Tuning a nanobody's CDR3 against a KTSC domain

The starting design was a nanobody that lay with its CDR3 loop along a strand of its target, a KTSC domain-containing protein from Pseudomonadota. All structures here were computed, and each mutation's effect was judged from those predictions rather than measured.

Target: MERKIVRRGGIRSAGYDRNSRELEIELDSGAIVRHSGVGEEIARRFLTSAAPASFYKDNIEEEYPARRVR

Starting nanobody: QVQLAETGGGLVQPGGARTLSCAASESSLRFMNVGWYRQAPGKPRELVAEIKVDGSTSYGDSLKGRFTISRDNAANTVNLQMNNLAPEDTALYYCNALDESIRGIVGYWGQGTQVTVSS

Modelled complex:
């Protein structure tokens, strides 16, 4: 069966902590990724984005140190 | 774990009406800014309507007068009433919710519900 695009890399939820400056992303798969050093302004732009998966890929995924939490 | 679920989609005839509901599990939407968005095939997502914690609302320019966003705190839903639907309203409709506090910002997105207006 060919793979179908069903929101792979889609984002179910995300949280930003002002004190630690960490952005945590929960993907549709259940995977959780945490980024360090994220400024509040870019986190707010992401969280209010009409297209969060695209914003994440373009502006966050490779710009801020990440580790997989789950 | 908070999850958003959209309901109310389906097939509708031109000129018809639909109410979409965005429901949250395990958290109260009354303390969150909630928005409805839509995406038609081959087009980018666009804002349909937004209702903030203070009750203020805003709408996409082409949707004024036909769509109404409202809260139902007893049911823990945010609803989108859509009237006089046309084929161009065919899209996958999503809700999102933002929970902002002094500590930080948390966002949630639903999977979407399809509205199809026959041509």
């Amino acid at each position: 069966m060919e793979r179908k695009i069903v929101r792979r890399g889609g984002i179910r939820s995300a949280g930003y902590d002002r004190n630690s400056r960490e952005l945590e992303i929960e993907l549709d798969s259940g995977a959780i990724v945490r980024h360090s050093g994220v400024g509040e302004e870019i986190a707010r732009r992401f969280l209010t984005s009409a297209a969060p998966a695209s914003f994440y890929k373009d502006n966050i995924e490779e710009e801020y140190p990440a580790r997989r939490v789950r | 774990q908070v999850q958003l679920a959209e309901t109310g989609g389906g097939l509708v005839q031109p000129g018809g009406a639909r109410t979409l509901s965005c429901a949250a599990s395990e958290s109260s939407l009354r303390f969150m800014n909630v928005g409805w968005y839509r995406q038609a095939p081959g087009k980018p997502r666009e804002l349909v309507a937004e209702i903030k914690v203070d009750g203020s609302t805003s709408y996409g320019d082409s949707l004024k007068g036909r769509f109404t966003i409202s809260r139902d705190n007893a049911a823990n839903t945010v609803n989108l009433q859509m009237n006089n639907l046309a084929p161009e309203d065919t899209a996958l409709y999503y809700c999102n919710a933002l929970d902002e506090s002094i500590r930080g910002i948390v966002g949630y997105w639903g999977q979407g519900t399809q509205v199809t207006v026959s041509s």

Numbering is sequential along each chain rather than by an antibody scheme. The nanobody's Arg103, Ile105, Gly107 and framework Trp109 paired backbone to backbone with the target's Arg18, Tyr16, Ala14 and Arg12, respectively. Its Leu98, Ile105 and Trp109 gathered around the target's helical Leu47. Mutated positions below all belong to the nanobody, in CDR3 unless noted.

Round 1 combined L98M and I105Y. Leu98 had rested on the target's Leu47 and Thr48, and Ile105 against its Arg44 and Leu47. The pair was predicted to be severely damaging. No reliable binding pose emerged, so neither mutation could be singled out.

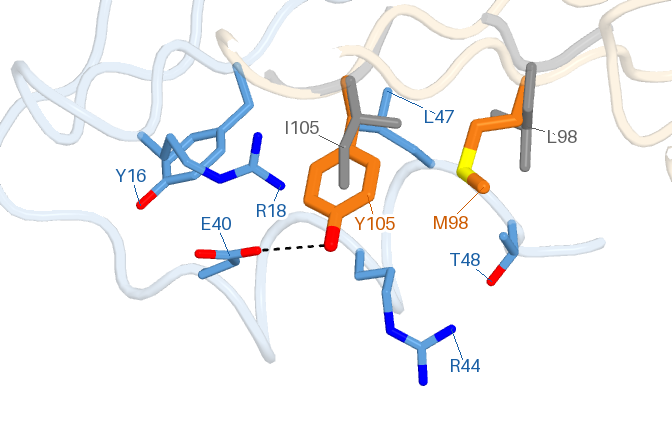
I105Y and L98M near target Tyr16, Arg44, Leu47 and Thr48, with old side chains gray, new ones orange and target residues blue. In every panel, a dashed line is a polar contact in that particular model; some don't hold up in repeat predictions, and the text doesn't count them.

Round 2 paired I102E with I105H, again replacing the isoleucine beside the target's Leu47. Ile102 had hydrogen-bonded to the target's Arg18 through its backbone. The modelled interaction got far weaker, with no dependable pose. Polar histidine may have suited the leucine surface poorly.

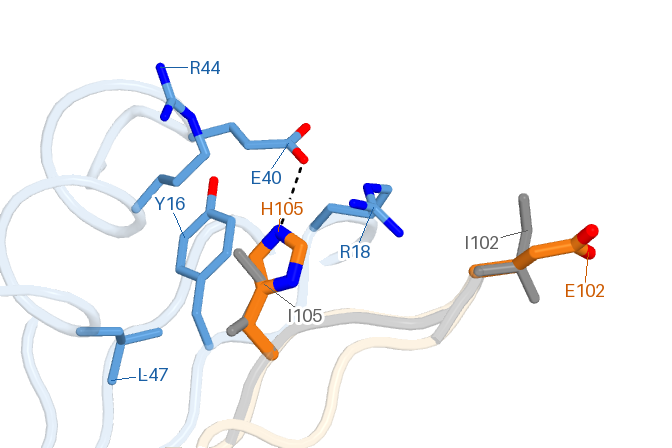
I105H and I102E near target Tyr16, Arg18, Arg44 and Leu47.

Round 3 introduced S101G and G104R. Ser101 had made a backbone hydrogen bond to the target's Arg18, while Gly104 only grazed its Tyr16 and Arg18. This was predicted to boost binding, and the variant became the current lead. Gly101 kept the bond, and Arg104 lay loosely near the target's Asp17. Framework Arg45 and Trp109 gained hydrogen bonds to the target backbone at Ala50 and Ser49, and Ile105 traded the target's Arg44 for Arg18. Added flexibility or attraction to the aspartate may have helped the loop settle.

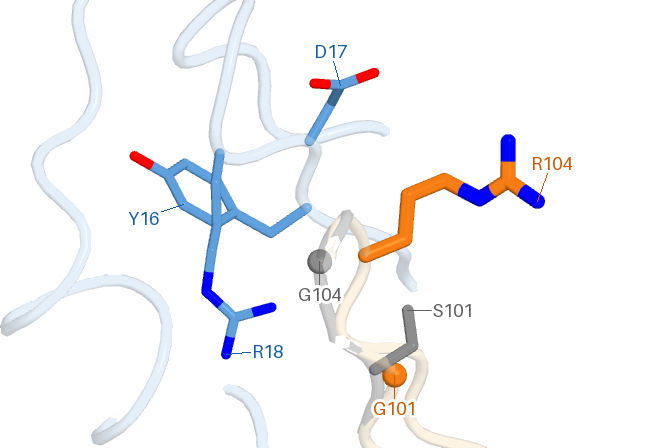
G104R and S101G near target Tyr16, Asp17 and Arg18.

In round 4, M32Y in CDR1 accompanied G107H. Met32 had no lasting target contact, whereas Gly107 paired with the target's Ala14. Binding was predicted to diminish sharply, and the pose became uncertain. Histidine was plausibly too large for a position so close to the target.

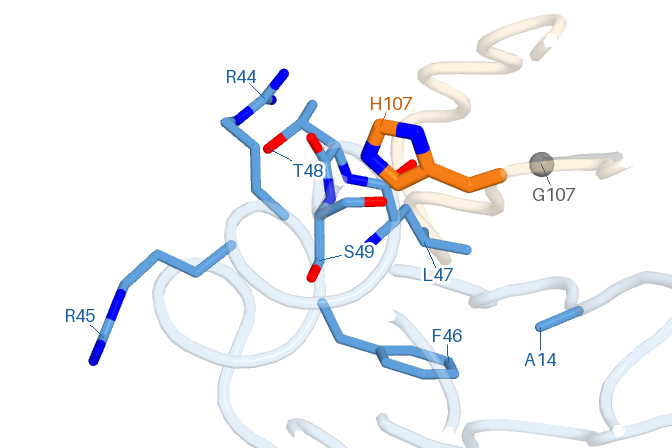
G107H, superimposed on the current lead's pose, near target Ala14, Phe46 and Leu47.

Round 5 tested L98F and I102G. Leu98 had touched the target's Leu47, and Ile102's backbone its Arg18. The combination was predicted to be very harmful. Phe98 leaned on the target's Thr48 instead. Gly102 kept its bond, but Glu100 lost a salt bridge to that same arginine and Gly101 lost a hydrogen bond, suggesting that the loop had shifted.

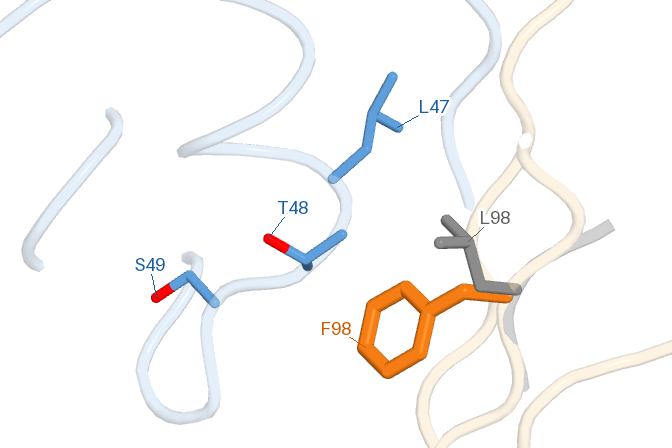
L98F near target Leu47, Thr48 and Ser49.

Round 6 made E100H and I102N. Glu100 had formed salt bridges with the target's Arg18 and Arg44, while Ile102's backbone bonded to Arg18. The modelled interaction weakened greatly. Asn102 preserved its bond, but His100 offered only a hydrogen bond to Arg44. Losing the negative charge between two arginines was the likely cost.

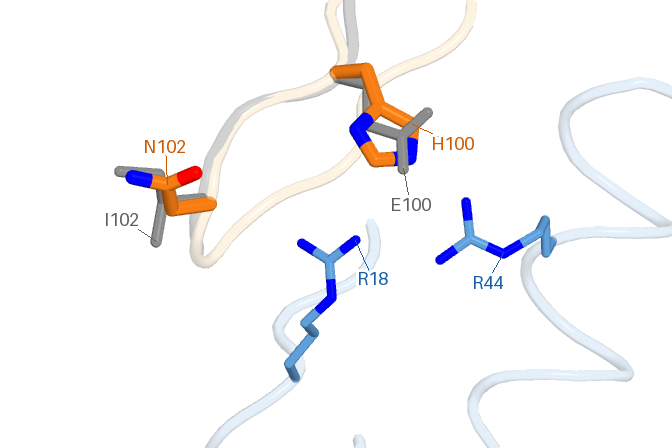
E100H and I102N near target Arg18 and Arg44.

Round 7 brought R103Y and R104H. Arg103 had formed a salt bridge with the target's Asp17 and lain against its Asn19, while Arg104 made only glancing contact. The change was predicted to be harmful. Tyr103 retained just the backbone pairing. His104 hydrogen-bonded to the aspartate, which apparently did not compensate for the lost charges.

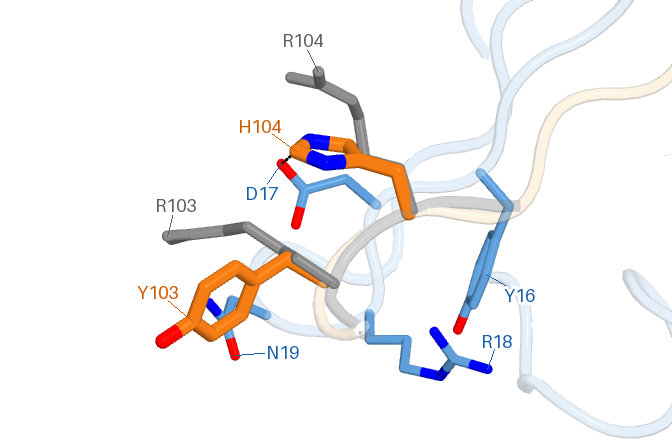
R103Y and R104H near target Asp17, Arg18 and Asn19.

Round 8 combined I105L and G107A. Ile105 had touched the target's Arg18 and Leu47, and Gly107 had contributed only backbone pairing. These mutations were predicted to be advantageous, and both entered the current lead. The backbone bonds survived, Leu105 also reached the target's Arg44, and Ala107 set its methyl group against Leu47. Closer nonpolar packing probably outweighed the loosened contacts of the nanobody's Leu98 and Val106.

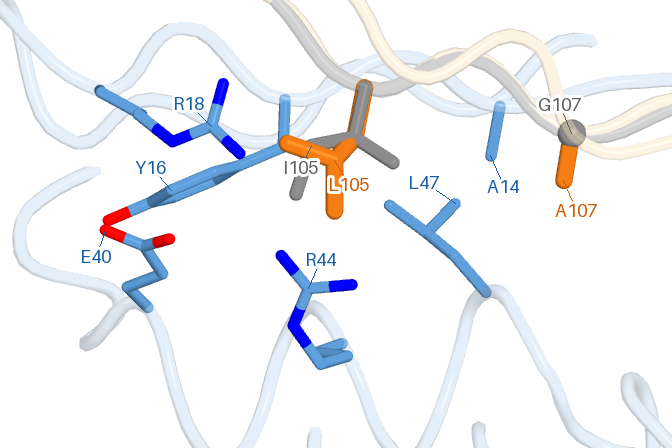
I105L and G107A near target Ala14, Tyr16, Arg18, Arg44 and Leu47.

Round 9 tried L98I and G101F. Leu98 now only brushed the target's Leu47 and Thr48, and Gly101's backbone bonded to its Arg18. Predicted binding fell steeply. Ile98 met the threonine and Phe101 kept the bond, but Arg103 lost its salt bridge and Leu105 lost contact with the target's Arg18. The bulky ring may have disturbed the loop.

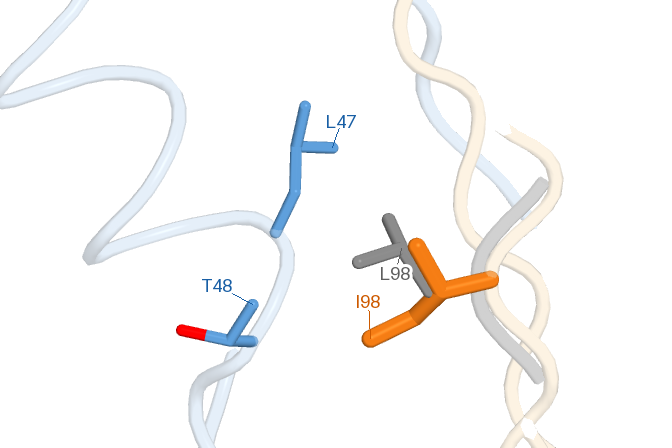
L98I near target Leu47 and Thr48.

Round 10 joined V106I to the reversion A107G. Val106 had skimmed the target's Ala14 and Gly15, while Ala107 touched its Leu47. The modelled interaction got weaker. Ile106 added no contact, and Gly107 no longer reached the leucine. This supported a role for the alanine's methyl group, without isolating it.

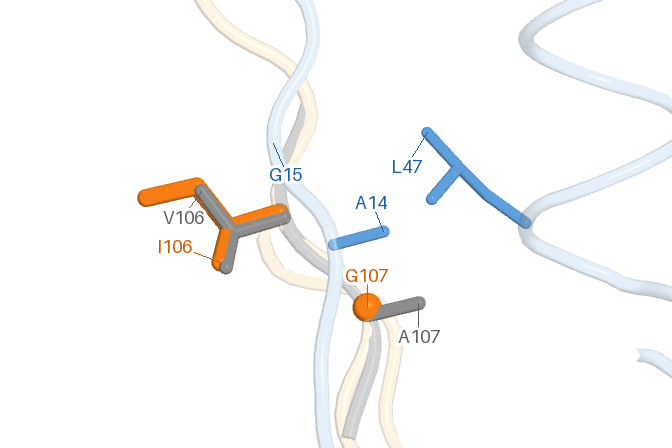
A107G and V106I near target Ala14, Gly15 and Leu47.

In round 11, L98Q and E100Y replaced the lightly engaged leucine and the glutamate bridging the target's Arg18 and Arg44. They were predicted to be highly damaging. Gln98 stayed peripheral, and Tyr100 lay on the target's Leu47 and Thr48. Aromatic packing seemed a poor exchange for the salt bridges.

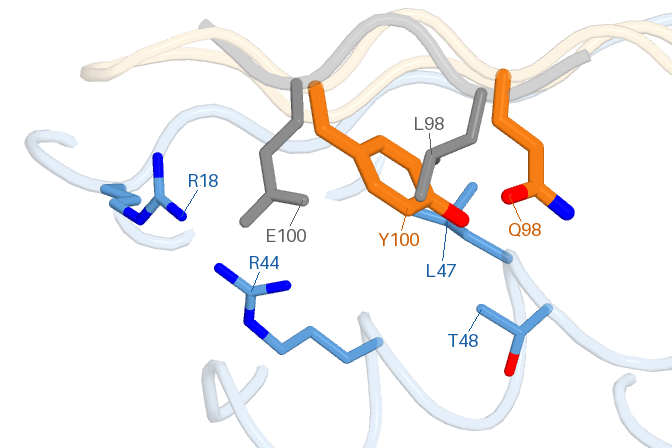
E100Y and L98Q near target Arg18, Arg44, Leu47 and Thr48.

Round 12 made R104S and A107Y, at residues that had rested on the target's Asp17 and Leu47, respectively. Binding was predicted to drop drastically, and no trustworthy pose remained. As with histidine earlier, a ring at 107 probably crowded the interface.

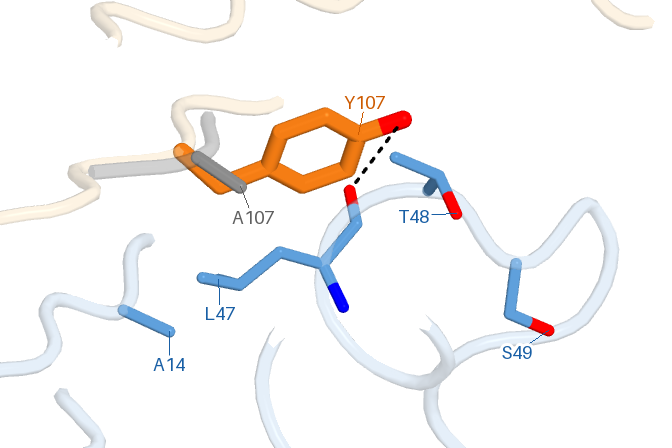
A107Y near target Ala14, Leu47, Thr48 and Ser49.

Round 13 applied L105I and A107E to two residues that shared the target's Leu47. The modelled interaction became much weaker, again without a settled pose. Isoleucine had been accommodated at 105 before, so the likelier cause was a charged glutamate in the tight, nonpolar space at 107.

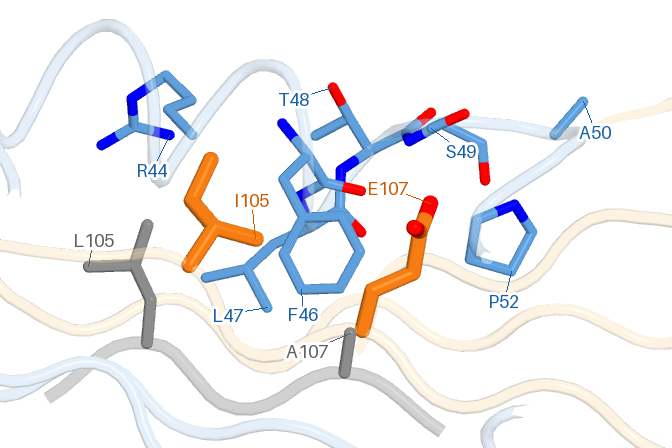
L105I and A107E, superimposed on the current lead's pose, near target Arg44, Phe46 and Leu47.

Round 14 paired R103K with L105Y. Arg103 had engaged the target's Asp17 and Asn19, and Leu105 its Arg18, Arg44 and Leu47. The pair was predicted to diminish binding greatly. Tyr105 kept that packing and even hydrogen-bonded to the target's Glu40. However, Lys103 made no salt bridge, and Glu100 and Gly101 lost their bonds to the target's Arg18. Those losses probably outweighed the gain.

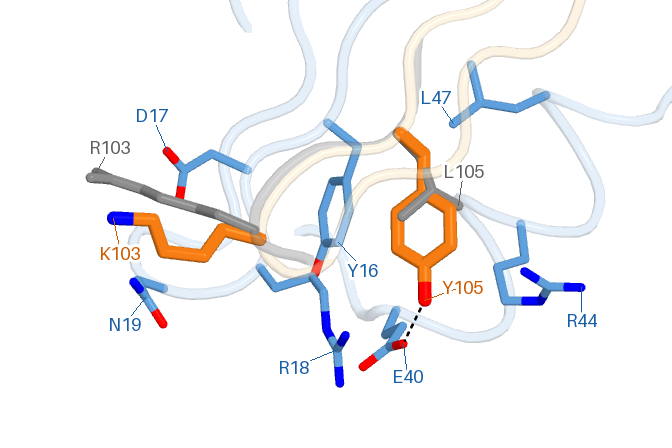
L105Y and R103K near target Asp17, Arg18, Glu40, Arg44 and Leu47.

Round 15 introduced L105M and Y108D. Leu105 had nestled among the target's Arg18, Arg44 and Leu47, and Tyr108 had covered its Ser13. The prediction was strongly unfavorable. With no credible pose, the contacts could not explain which mutation mattered.

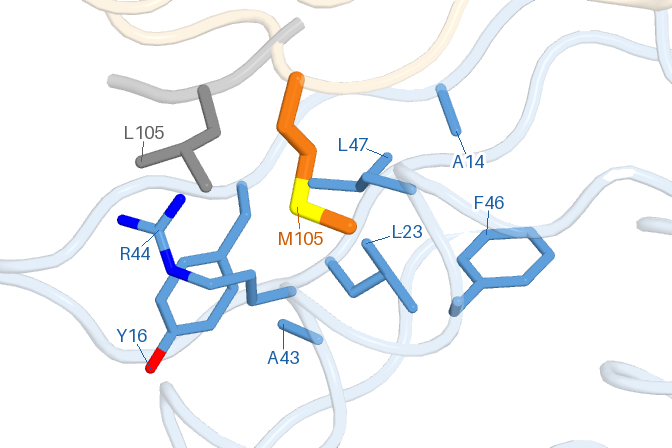
L105M, superimposed on the current lead's pose, near target Tyr16, Arg44 and Leu47.

Round 16 combined K52T in CDR2 with E100N. Lys52 had no persistent target contact, while Glu100 bridged the target's two arginines. This was predicted to be damaging. Thr52 stayed uninvolved, and Asn100 managed only a hydrogen bond to the target's Arg18, pointing again to the value of the negative charge.

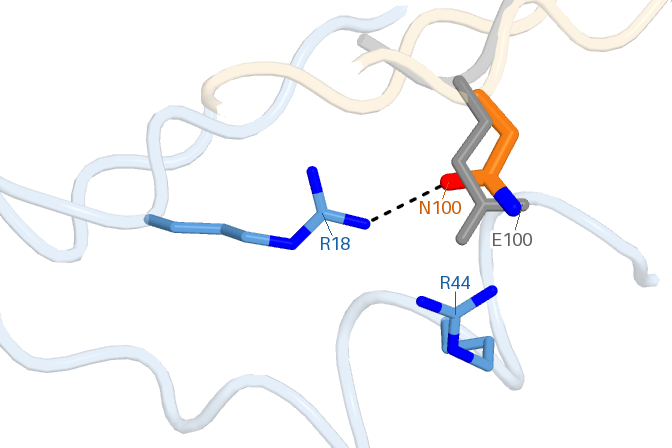
E100N near target Arg18 and Arg44.

Round 17 tested G101P and R103G. Both old residues had bonded to the target's Arg18 through their backbones, and Arg103 had also held its Asp17. The modelled interaction weakened. Gly103 kept only the backbone pairing, while Pro101 and Ile102 both lost their bonds to Arg18. Proline's rigid ring may have bent the loop away, compounding the missing salt bridge.

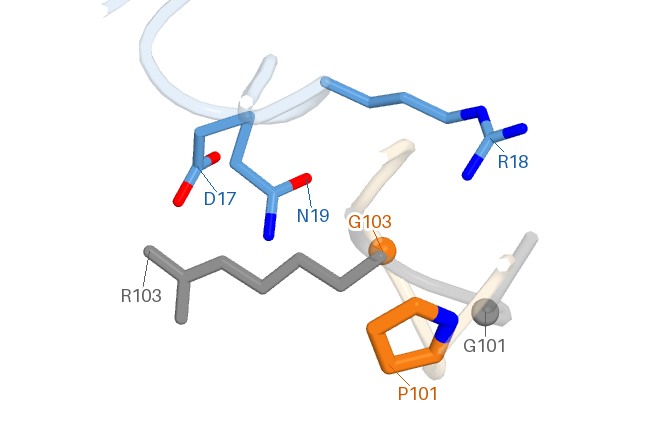
R103G and G101P near target Asp17, Arg18 and Asn19.

The best design overall came from round 8 and carried S101G, G104R, I105L and G107A. It was predicted to bind far better than the starting nanobody, with a confidently modelled interface.

Final nanobody: QVQLAETGGGLVQPGGARTLSCAASESSLRFMNVGWYRQAPGKPRELVAEIKVDGSTSYGDSLKGRFTISRDNAANTVNLQMNNLAPEDTALYYCNALDEGIRRLVAYWGQGTQVTVSS

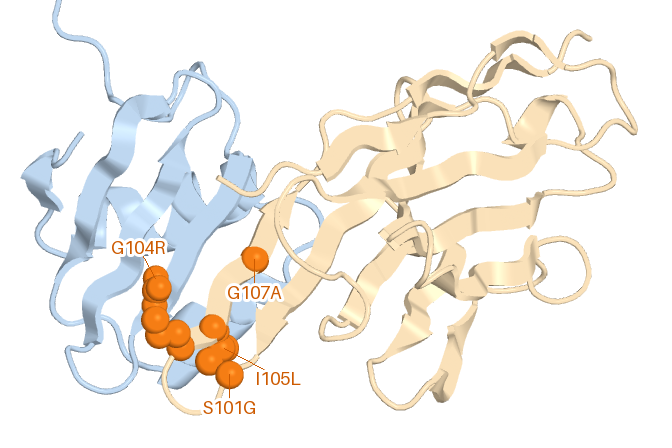
The whole final complex, with the target pale blue, the nanobody pale orange and side chains differing from the start as orange spheres.

Because mutations came in pairs, single-position preferences remain inferences. The predictions favor a binder that pairs its backbone with the target's Arg12, Ala14, Tyr16 and Arg18 and covers its Leu47 with nonpolar side chains: leucine at 105, a small alanine at 107 and the framework tryptophan at 109. They also favor matched charges, with Glu100 between the target's Arg18 and Arg44, and Arg103, supported by Arg104, at its Asp17. Glycine suited 101, and no variant replacing Leu98, Ile102 or Tyr108 improved on its parent. The predictions argue against bulk or charge at 107, rings at 101 or 105, and giving up the salt bridges at 100 and 103, even in exchange for new contacts.